# Fitting an antibody Fv to a Kurthia GyrI-like domain

The site on this GyrI-like small molecule binding domain protein from Kurthia posed a mixed chemical problem. Phenylalanine, proline and methionine sat among charged and polar residues, spread over loops and helices. A binder had to cover the greasy parts while leaving the polar groups with either water or a hydrogen-bond partner.

Target sequence: MIQLKSICEIRTNNFHDPDMAMKFDQLWNEATPYKLDGTVLYGVYSQYESNYKGDYTVGVYRESQIGDLNIDVNTAYKSYVVDHHDPMGVFKTWQKIWQEEDDGVINRAYTYDFEKYEADGTITIHIAIDTCL

Starting Fv: VH: QVQLVQSGAEVKKPGSSVKVSCKASGYTSDLYWISWVRQAPGQGLEWIGGIDLESGTTNYNAKFQGRVTITVDKSTTTAYMELSSLRSEDTAVYFCARFNNIYQPLVLDVWGQGTTVTVSS VL: DIQMTQSPSSLSASVGDRVTITCKASQSIRYYLAWYQQKPGKAPKFLIYAASSLASGVPDRFSGSGSGTDFTLTISSLQPEDFATYFCQQEYKAPYTFGQGTKLEIK

The two are predicted to dock like this:
């Protein structure tokens, strides 16, 4: 179980929101003090309207014992290592995830998905997987 | 696989209005936003505004606010751009183009053929 | 509004030459920059997204680089079909402004 405290949240859509780039930039700017502090940060995706083409909530979070969000890491997750030396690495990794979903390689649960930003610059993306029979 | 086909050339008098159509055909399931861009003779490109084909939500360049109206007919998958109070400096080729979020950032990856609008007395 | 300034405004070059075109934003746009090619009487053609990623079907002699405010488009070995006008566009914040264009002509 990971306990997380929100810094900022936005509601957006990958396909219908033309201001998505600016909204993401503004979202992560709110995390600047924690980033400078070397705090491990999480980009958390939730409240999906449908699949990756629908509206969703994204927030920036930090670990906190008084956190307002708990993610149960005992549920099934598939992890993806991001090439953090590529400024497009996070975006390219999401494109791979969407392609795998469209190809039936993964079956996403659409609960909580998250990006983990380590102090050393390592980035991973964790996708909740539905293990239906 | 998406094709954008625009209405034909228009000759207009100052003070009148023009309405240009942009009909989408082919595989339209990934068609979410249409933008309008214009190019005056010998000039660069200027973004006018755009519309979400599903919701009808518009976003306008403030330069054109109050003179431009962008609409959609969902049943025909056709976007329209109407520019009012025409002046000679509105003489341009008007393009529609698809915003494509798959590439991120948004890019204008499919363009209509252009519609020439000439404003002269 | 974010202003996009291209350099040079025009350029003469020969087939086989290496060409570099620059685009400068009036404020940071991170990597939200696209490049387009336009031939006379035609609609623009999409070349590069996210500053450096090639569109499908674009020859690998085209490349893009940069982030923040300073961006470049490079053609490593010009071909006859590359003589056109090139535009950058920022896609960070509406209005999504274009550079004024760079006309690439045969020498």
């Amino acid at each position: 179980m990971i306990q997380l405290k929100s810094i900022c949240e936005i509601r957006t859509n990958n396909f219908h929101d033309p201001d998505m780039a600016m909204k993401f930039d503004q979202l992560w700017n709110e995390a600047t003090p924690y980033k400078l502090d070397g705090t491990v940060l999480y980009g958390v995706y939730s409240q999906y309207e449908s699949n990756y083409k629908g509206d969703y909530t994204v927030g920036v979070y930090r670990e906190s014992q008084i956190g307002d969000l708990n993610i149960d890491v005992n549920t099934a997750y598939k992890s993806y290592v991001v090439d953090h030396h590529d400024p497009m690495g996070v975006f390219k990794t999401w494109q791979k995830i969407w392609q795998e979903e469209d190809d039936g390689v993964i079956n996403r649960a659409y609960t909580y998905d998250f990006e983990k930003y380590e102090a050393d610059g390592t980035i991973t993306i964790h996708i909740a997987i539905d293990t239906c029979l | 696989q998406v094709q954008l086909v625009q209405s034909g050339a228009e000759v207009k008098k100052p003070g009148s209005s023009v309405k240009v159509s942009c009909k989408a055909s082919g595989y339209t399931s990934d068609l979410y936003w249409i933008s309008w861009v214009r190019q005056a003779p010998g000039q660069g490109l200027e973004w006018i505004g755009g519309i979400d084909l599903e919701s009808g939500t518009t976003n306008y360049n403030a330069k054109f606010q109050g003179r431009v109206t962008i609409t959609v007919d969902k049943s025909t998958t056709t976007a329209y751009m109407e520019l009012s109070s025409l002046r000679s400096e509105d003489t341009a080729v008007y393009f529609c183009a698809r915003f494509n979020n798959i590439y991120q950032p948004l890019v204008l990856d499919v363009w209509g053929q252009g519609t020439t609008v000439t404003v002269s007395s | 509004d974010i202003q996009m300034t291209q350099s040079p405004s025009s350029l003469s070059a020969s087939v086989g030459d290496r060409v570099t075109i620059t685009c400068k934003a009036s404020q940071s746009i991170r990597y939200y920059l696209a490049w387009y090619q336009q031939k006379p009487g035609k609609a623009p053609k999409f070349l590069i997204y996210a500053a450096s990623s090639l569109a499908s079907g674009v020859p690998d002699r085209f490349s893009g680089s940069g982030s923040g405010t300073d961006f470049t488009l490079t053609i490593s070995s010009l071909q006859p079909e590359d003589f056109a006008t090139y535009f950058c566009q920022q896609e960070y914040k509406a209005p999504y402004t274009f550079g004024q264009g760079t006309k690439l002509e045969i020498k």

The structures here were predicted and the binding outcomes computed from them, with nothing measured. HC and LC mark the binder's heavy and light chains, and numbering is sequential along each chain.

## Design 1: HC D30->R

HC D30, in CDR-H1, only grazed target K53. Following the edit to arginine, predicted binding was impaired, and the starting Fv remained the current lead. No reliable pose emerged. A positive charge placed near the target's lysine may have been repelled.

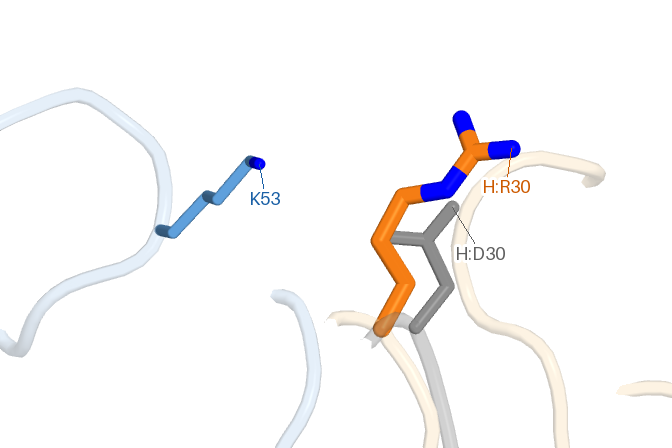
HC D30->R beside target K53, with the old side chain gray, the new one orange and target residues blue. Each close-up shows one of several predicted models, with close polar atoms joined by dashes; some don't hold up in repeat predictions, and the text doesn't count them.

## Design 2: HC Q104->G

HC Q104, in CDR-H3, lay against target M20 and F91. The glycine variant was predicted to bind more avidly and became the current lead. Glycine only brushed target M88 and F91, so the gain perhaps came from taking a long polar side chain out of a hydrophobic patch.

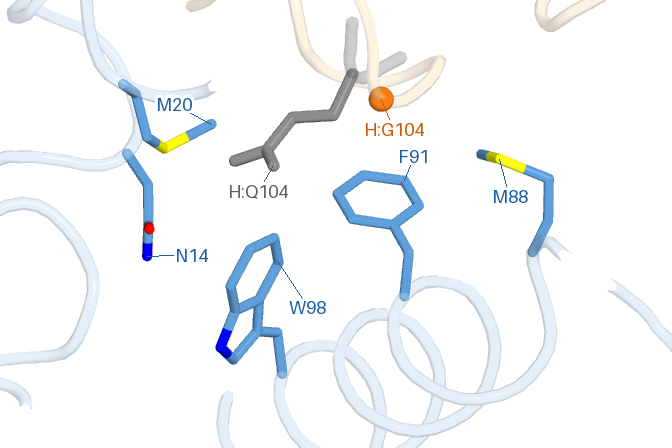
HC Q104->G with target N14, M20, M88, F91 and W98.

## Design 3: HC F99->L

HC F99, in CDR-H3, had no lasting contact with the target. The computed verdict on leucine was essentially no change from the current lead, so phenylalanine stayed. Leucine did not engage the target either, which probably explained the indifference.

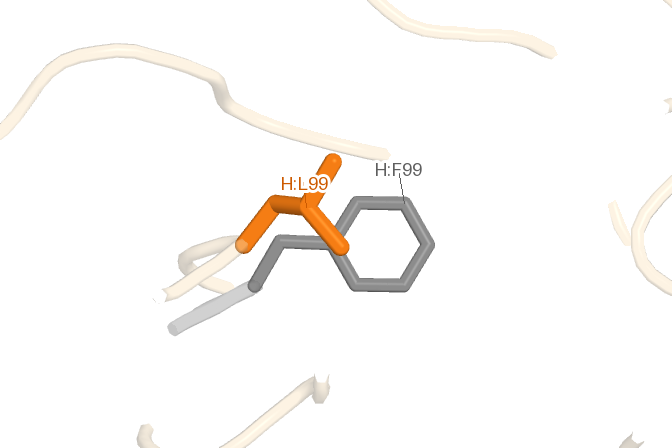
HC F99->L, with no target residue near enough to draw.

## Design 4: HC E54->D and LC Y96->W

HC E54, in CDR-H2, touched and hydrogen-bonded to target H16, while LC Y96, in CDR-L3, hydrogen-bonded to the backbone of target P18. The pair was modelled as a probable wash and was not kept. The shorter aspartate scarcely reached target H16, and tryptophan rested on target P18. The two effects may have cancelled.

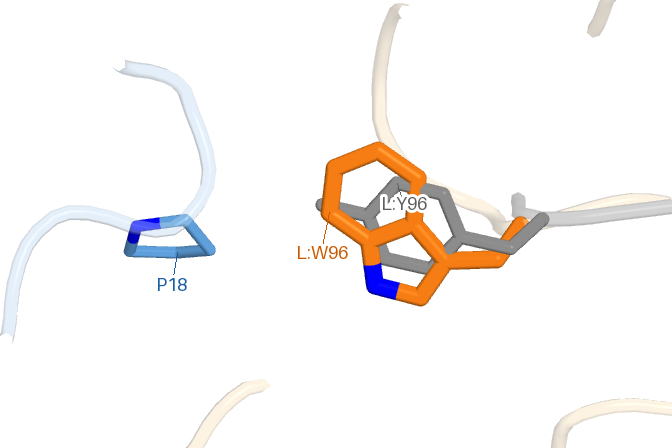
LC Y96->W at target P18.

## Design 5: HC Y32->L

HC Y32, in CDR-H1, leaned on target F15 and H16. With leucine there, the complex showed severely impaired predicted binding, and the edit was dropped. The Fv could not be placed with confidence. Presumably a branched side chain was a poor substitute for a flat ring against two aromatic neighbours.

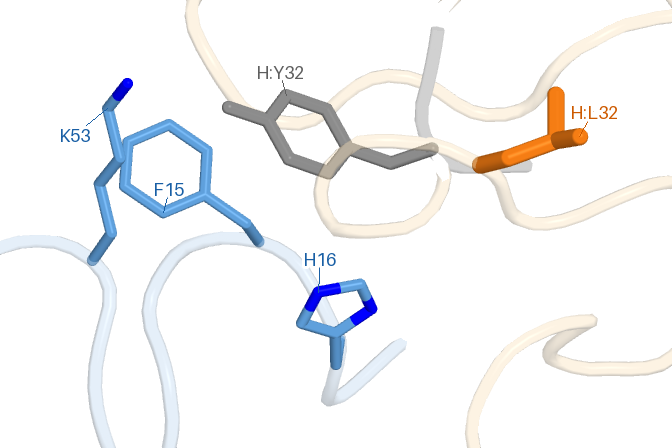
HC Y32->L with target F15, H16 and K53.

## Design 6: LC Y96->W

LC Y96, with its hydrogen bond to the backbone of target P18, was now edited alone. This variant was expected to bind more avidly than the current lead and replaced it.

Tryptophan kept the hydrogen bond and also packed against the proline, probably because indole offers both an NH donor and a broad face. The pose shifted: HC W47 met target P18, HC T57 met target H16, and HC Y32 traded target H16 for K53. HC E54 lost its hold on target H16, so losing that bond did not by itself explain design 4.

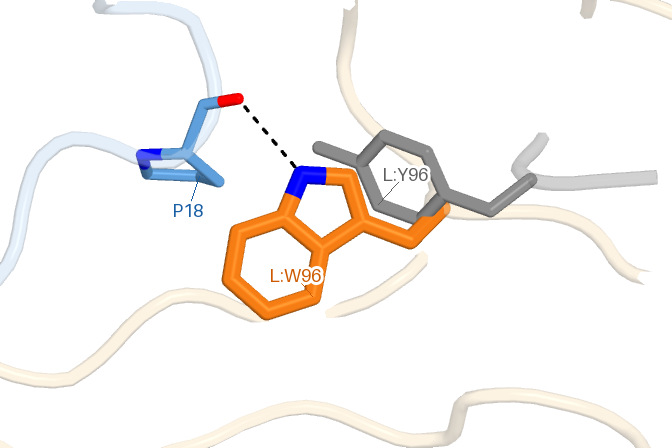
LC Y96->W as a single edit, beside target P18.

## Design 7: HC Y32->M and LC Y92->N

HC Y32 touched target F15 and K53, hydrogen-bonding to the latter. LC Y92, in CDR-L3, covered target A21, M22 and D25, with a hydrogen bond to that aspartate and a backbone-to-backbone bond with the methionine. The prediction was a large regression from the current lead, and neither edit was kept. No dependable pose remained. With two rings removed together, this design could not apportion the blame.

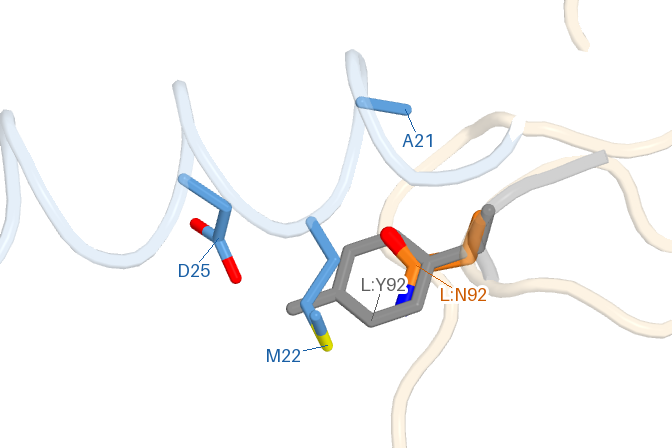
LC Y92->N overlaid on the earlier pose, with target A21, M22 and D25.

## Design 8: LC K93->L

LC K93, in CDR-L3, rested against target M22. Leucine was modelled as a probable impairment, and a large one, so lysine stayed. There was no trustworthy pose to inspect. Leucine normally suits methionine, so packing did not explain the result. The positive charge may have mattered near target D19.

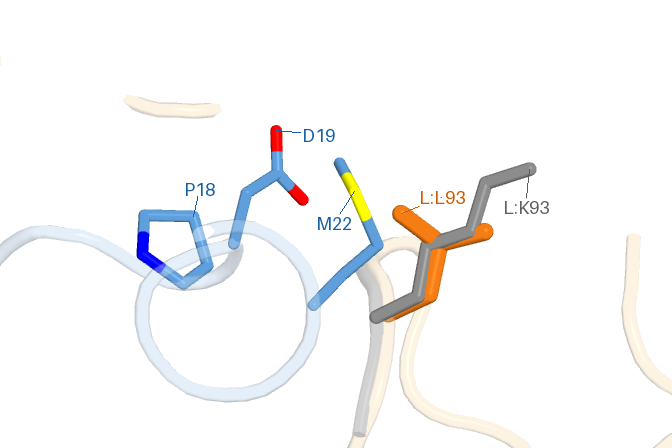
LC K93->L with target P18, D19 and M22.

## Design 9: HC W33->S and LC E91->Y

HC W33, in CDR-H1, pressed on target F15 and H16, while LC E91, in CDR-L3, skimmed target P18 and A21. Following both edits, the complex showed improved predicted binding, and this became the current lead.

Serine hydrogen-bonded to the backbone of target F15, while tyrosine made the same faint contacts as glutamate. The new bond, relief of crowding or removal of a charge could each have helped, but neither edit was tested alone.

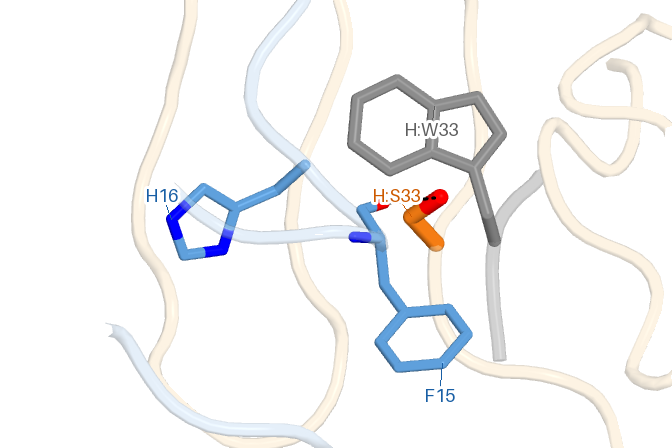
HC W33->S with target F15 and H16.

## Design 10: HC T57->Y and HC G104->T

HC T57, in CDR-H2, sat against target H16, and HC G104 lightly touched target F91 and Q95. The variant was predicted to bind about as well as the current lead, which stood.

Tyrosine still met target H16, and threonine grazed target Q95. HC I102 gained contact with target F15 and W98, and HC P105 with target F91, but the extra packing apparently brought no net benefit.

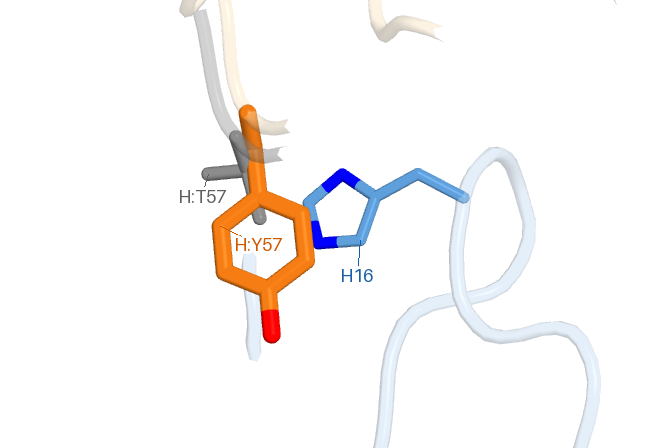
HC T57->Y beside target H16.

## Design 11: LC Y92->N

LC Y92 still spanned target A21, M22 and D25 with its hydrogen bonds intact. Asparagine alone was computed to be a steep regression from the current lead and was discarded. No convincing pose was found. The small amide probably could not both cover this stretch of helix and reach target D25.

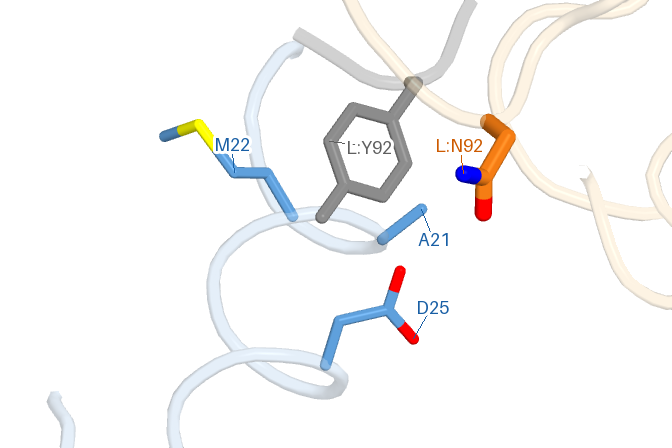
LC Y92->N with target A21, M22 and D25.

## Design 12: HC P105->H

HC P105, in CDR-H3, made only glancing contact with target F91. Histidine was modelled as a probable improvement and joined the current lead.

The histidine itself just brushed target M88. However, HC Y103 now lay against target M88, K92 and Q95, while HC I102 lost its backbone hydrogen bond to target Q95. Removing proline's constraint plausibly let the loop settle differently.

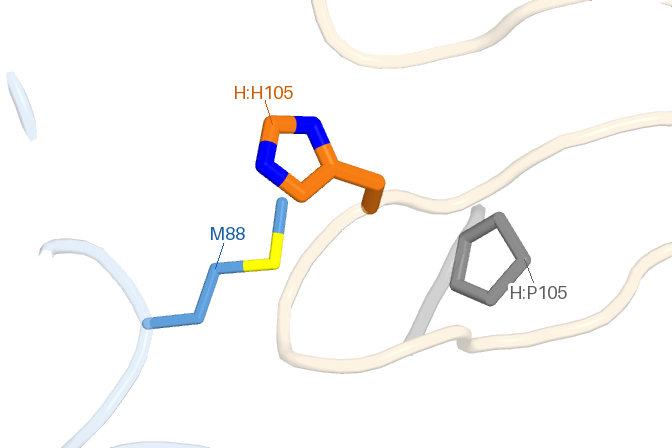
HC P105->H near target M88, with the old binder overlaid on the new pose.

## Design 13: LC Y91->F

LC Y91 was in marginal contact with target P18 and A21. Following the edit to phenylalanine, predicted binding was sharply impaired, and tyrosine stayed. The pose became uncertain. Only a hydroxyl had been removed, and the target contacts did not explain its importance.

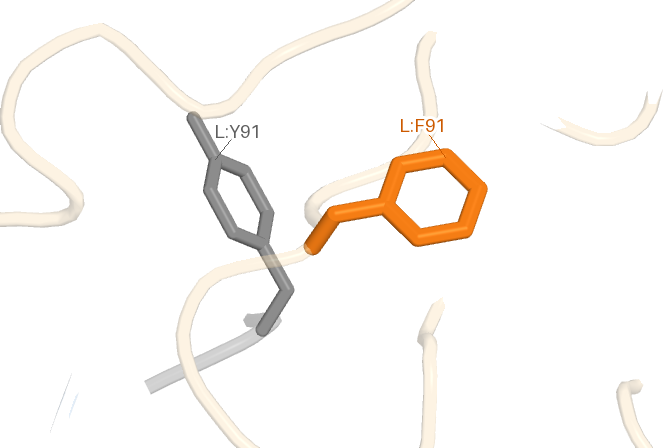
LC Y91->F, with no target residue close enough to show.

## Design 14: HC I102->T

HC I102, in CDR-H3, scarcely reached target Q95. The threonine variant was expected to bind about as well as the current lead and was not adopted. Threonine made no persistent contact, and HC N101 lost its backbone hydrogen bond to target Q95, suggesting that these interactions contributed little.

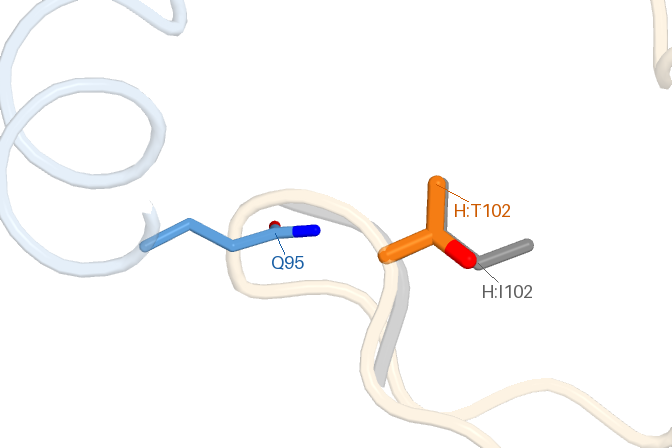
HC I102->T beside target Q95.

## The final design and what this target wants

Design 12 was the best overall, with far better predicted binding than the start and a confidently modelled interface. It carried HC W33->S, HC Q104->G, HC P105->H, LC E91->Y and LC Y96->W.

Final Fv: VH: QVQLVQSGAEVKKPGSSVKVSCKASGYTSDLYSISWVRQAPGQGLEWIGGIDLESGTTNYNAKFQGRVTITVDKSTTTAYMELSSLRSEDTAVYFCARFNNIYGHLVLDVWGQGTTVTVSS VL: DIQMTQSPSSLSASVGDRVTITCKASQSIRYYLAWYQQKPGKAPKFLIYAASSLASGVPDRFSGSGSGTDFTLTISSLQPEDFATYFCQQYYKAPWTFGQGTKLEIK

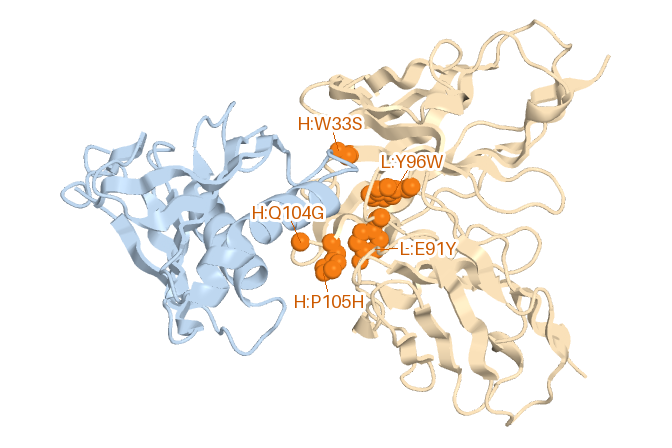
The final complex, with the target pale blue, the binder pale orange and side chains that differ from the start as orange spheres.

The predictions favored aromatic side chains along the target's F15 to D25 stretch: HC Y32 on target F15, LC W96 on target P18, and LC Y92 across target A21, M22 and D25. Polar contacts surrounded them, including HC S33 to the target backbone, HC D52 to target H16 and LC R30 to target D25, though the last two were never varied. HC S33 was favored as a pair with LC Y91. Facing target M88 and F91, the preference was for a small residue at HC 104 and histidine over proline at HC 105, with HC Y103 doing the packing.

The predictions argued against arginine at HC 30, leucine at HC 32 or LC 93, asparagine at LC 92, and removing the hydroxyl of LC Y91. The edits tried at HC 57, 99 and 102 offered no computed gain.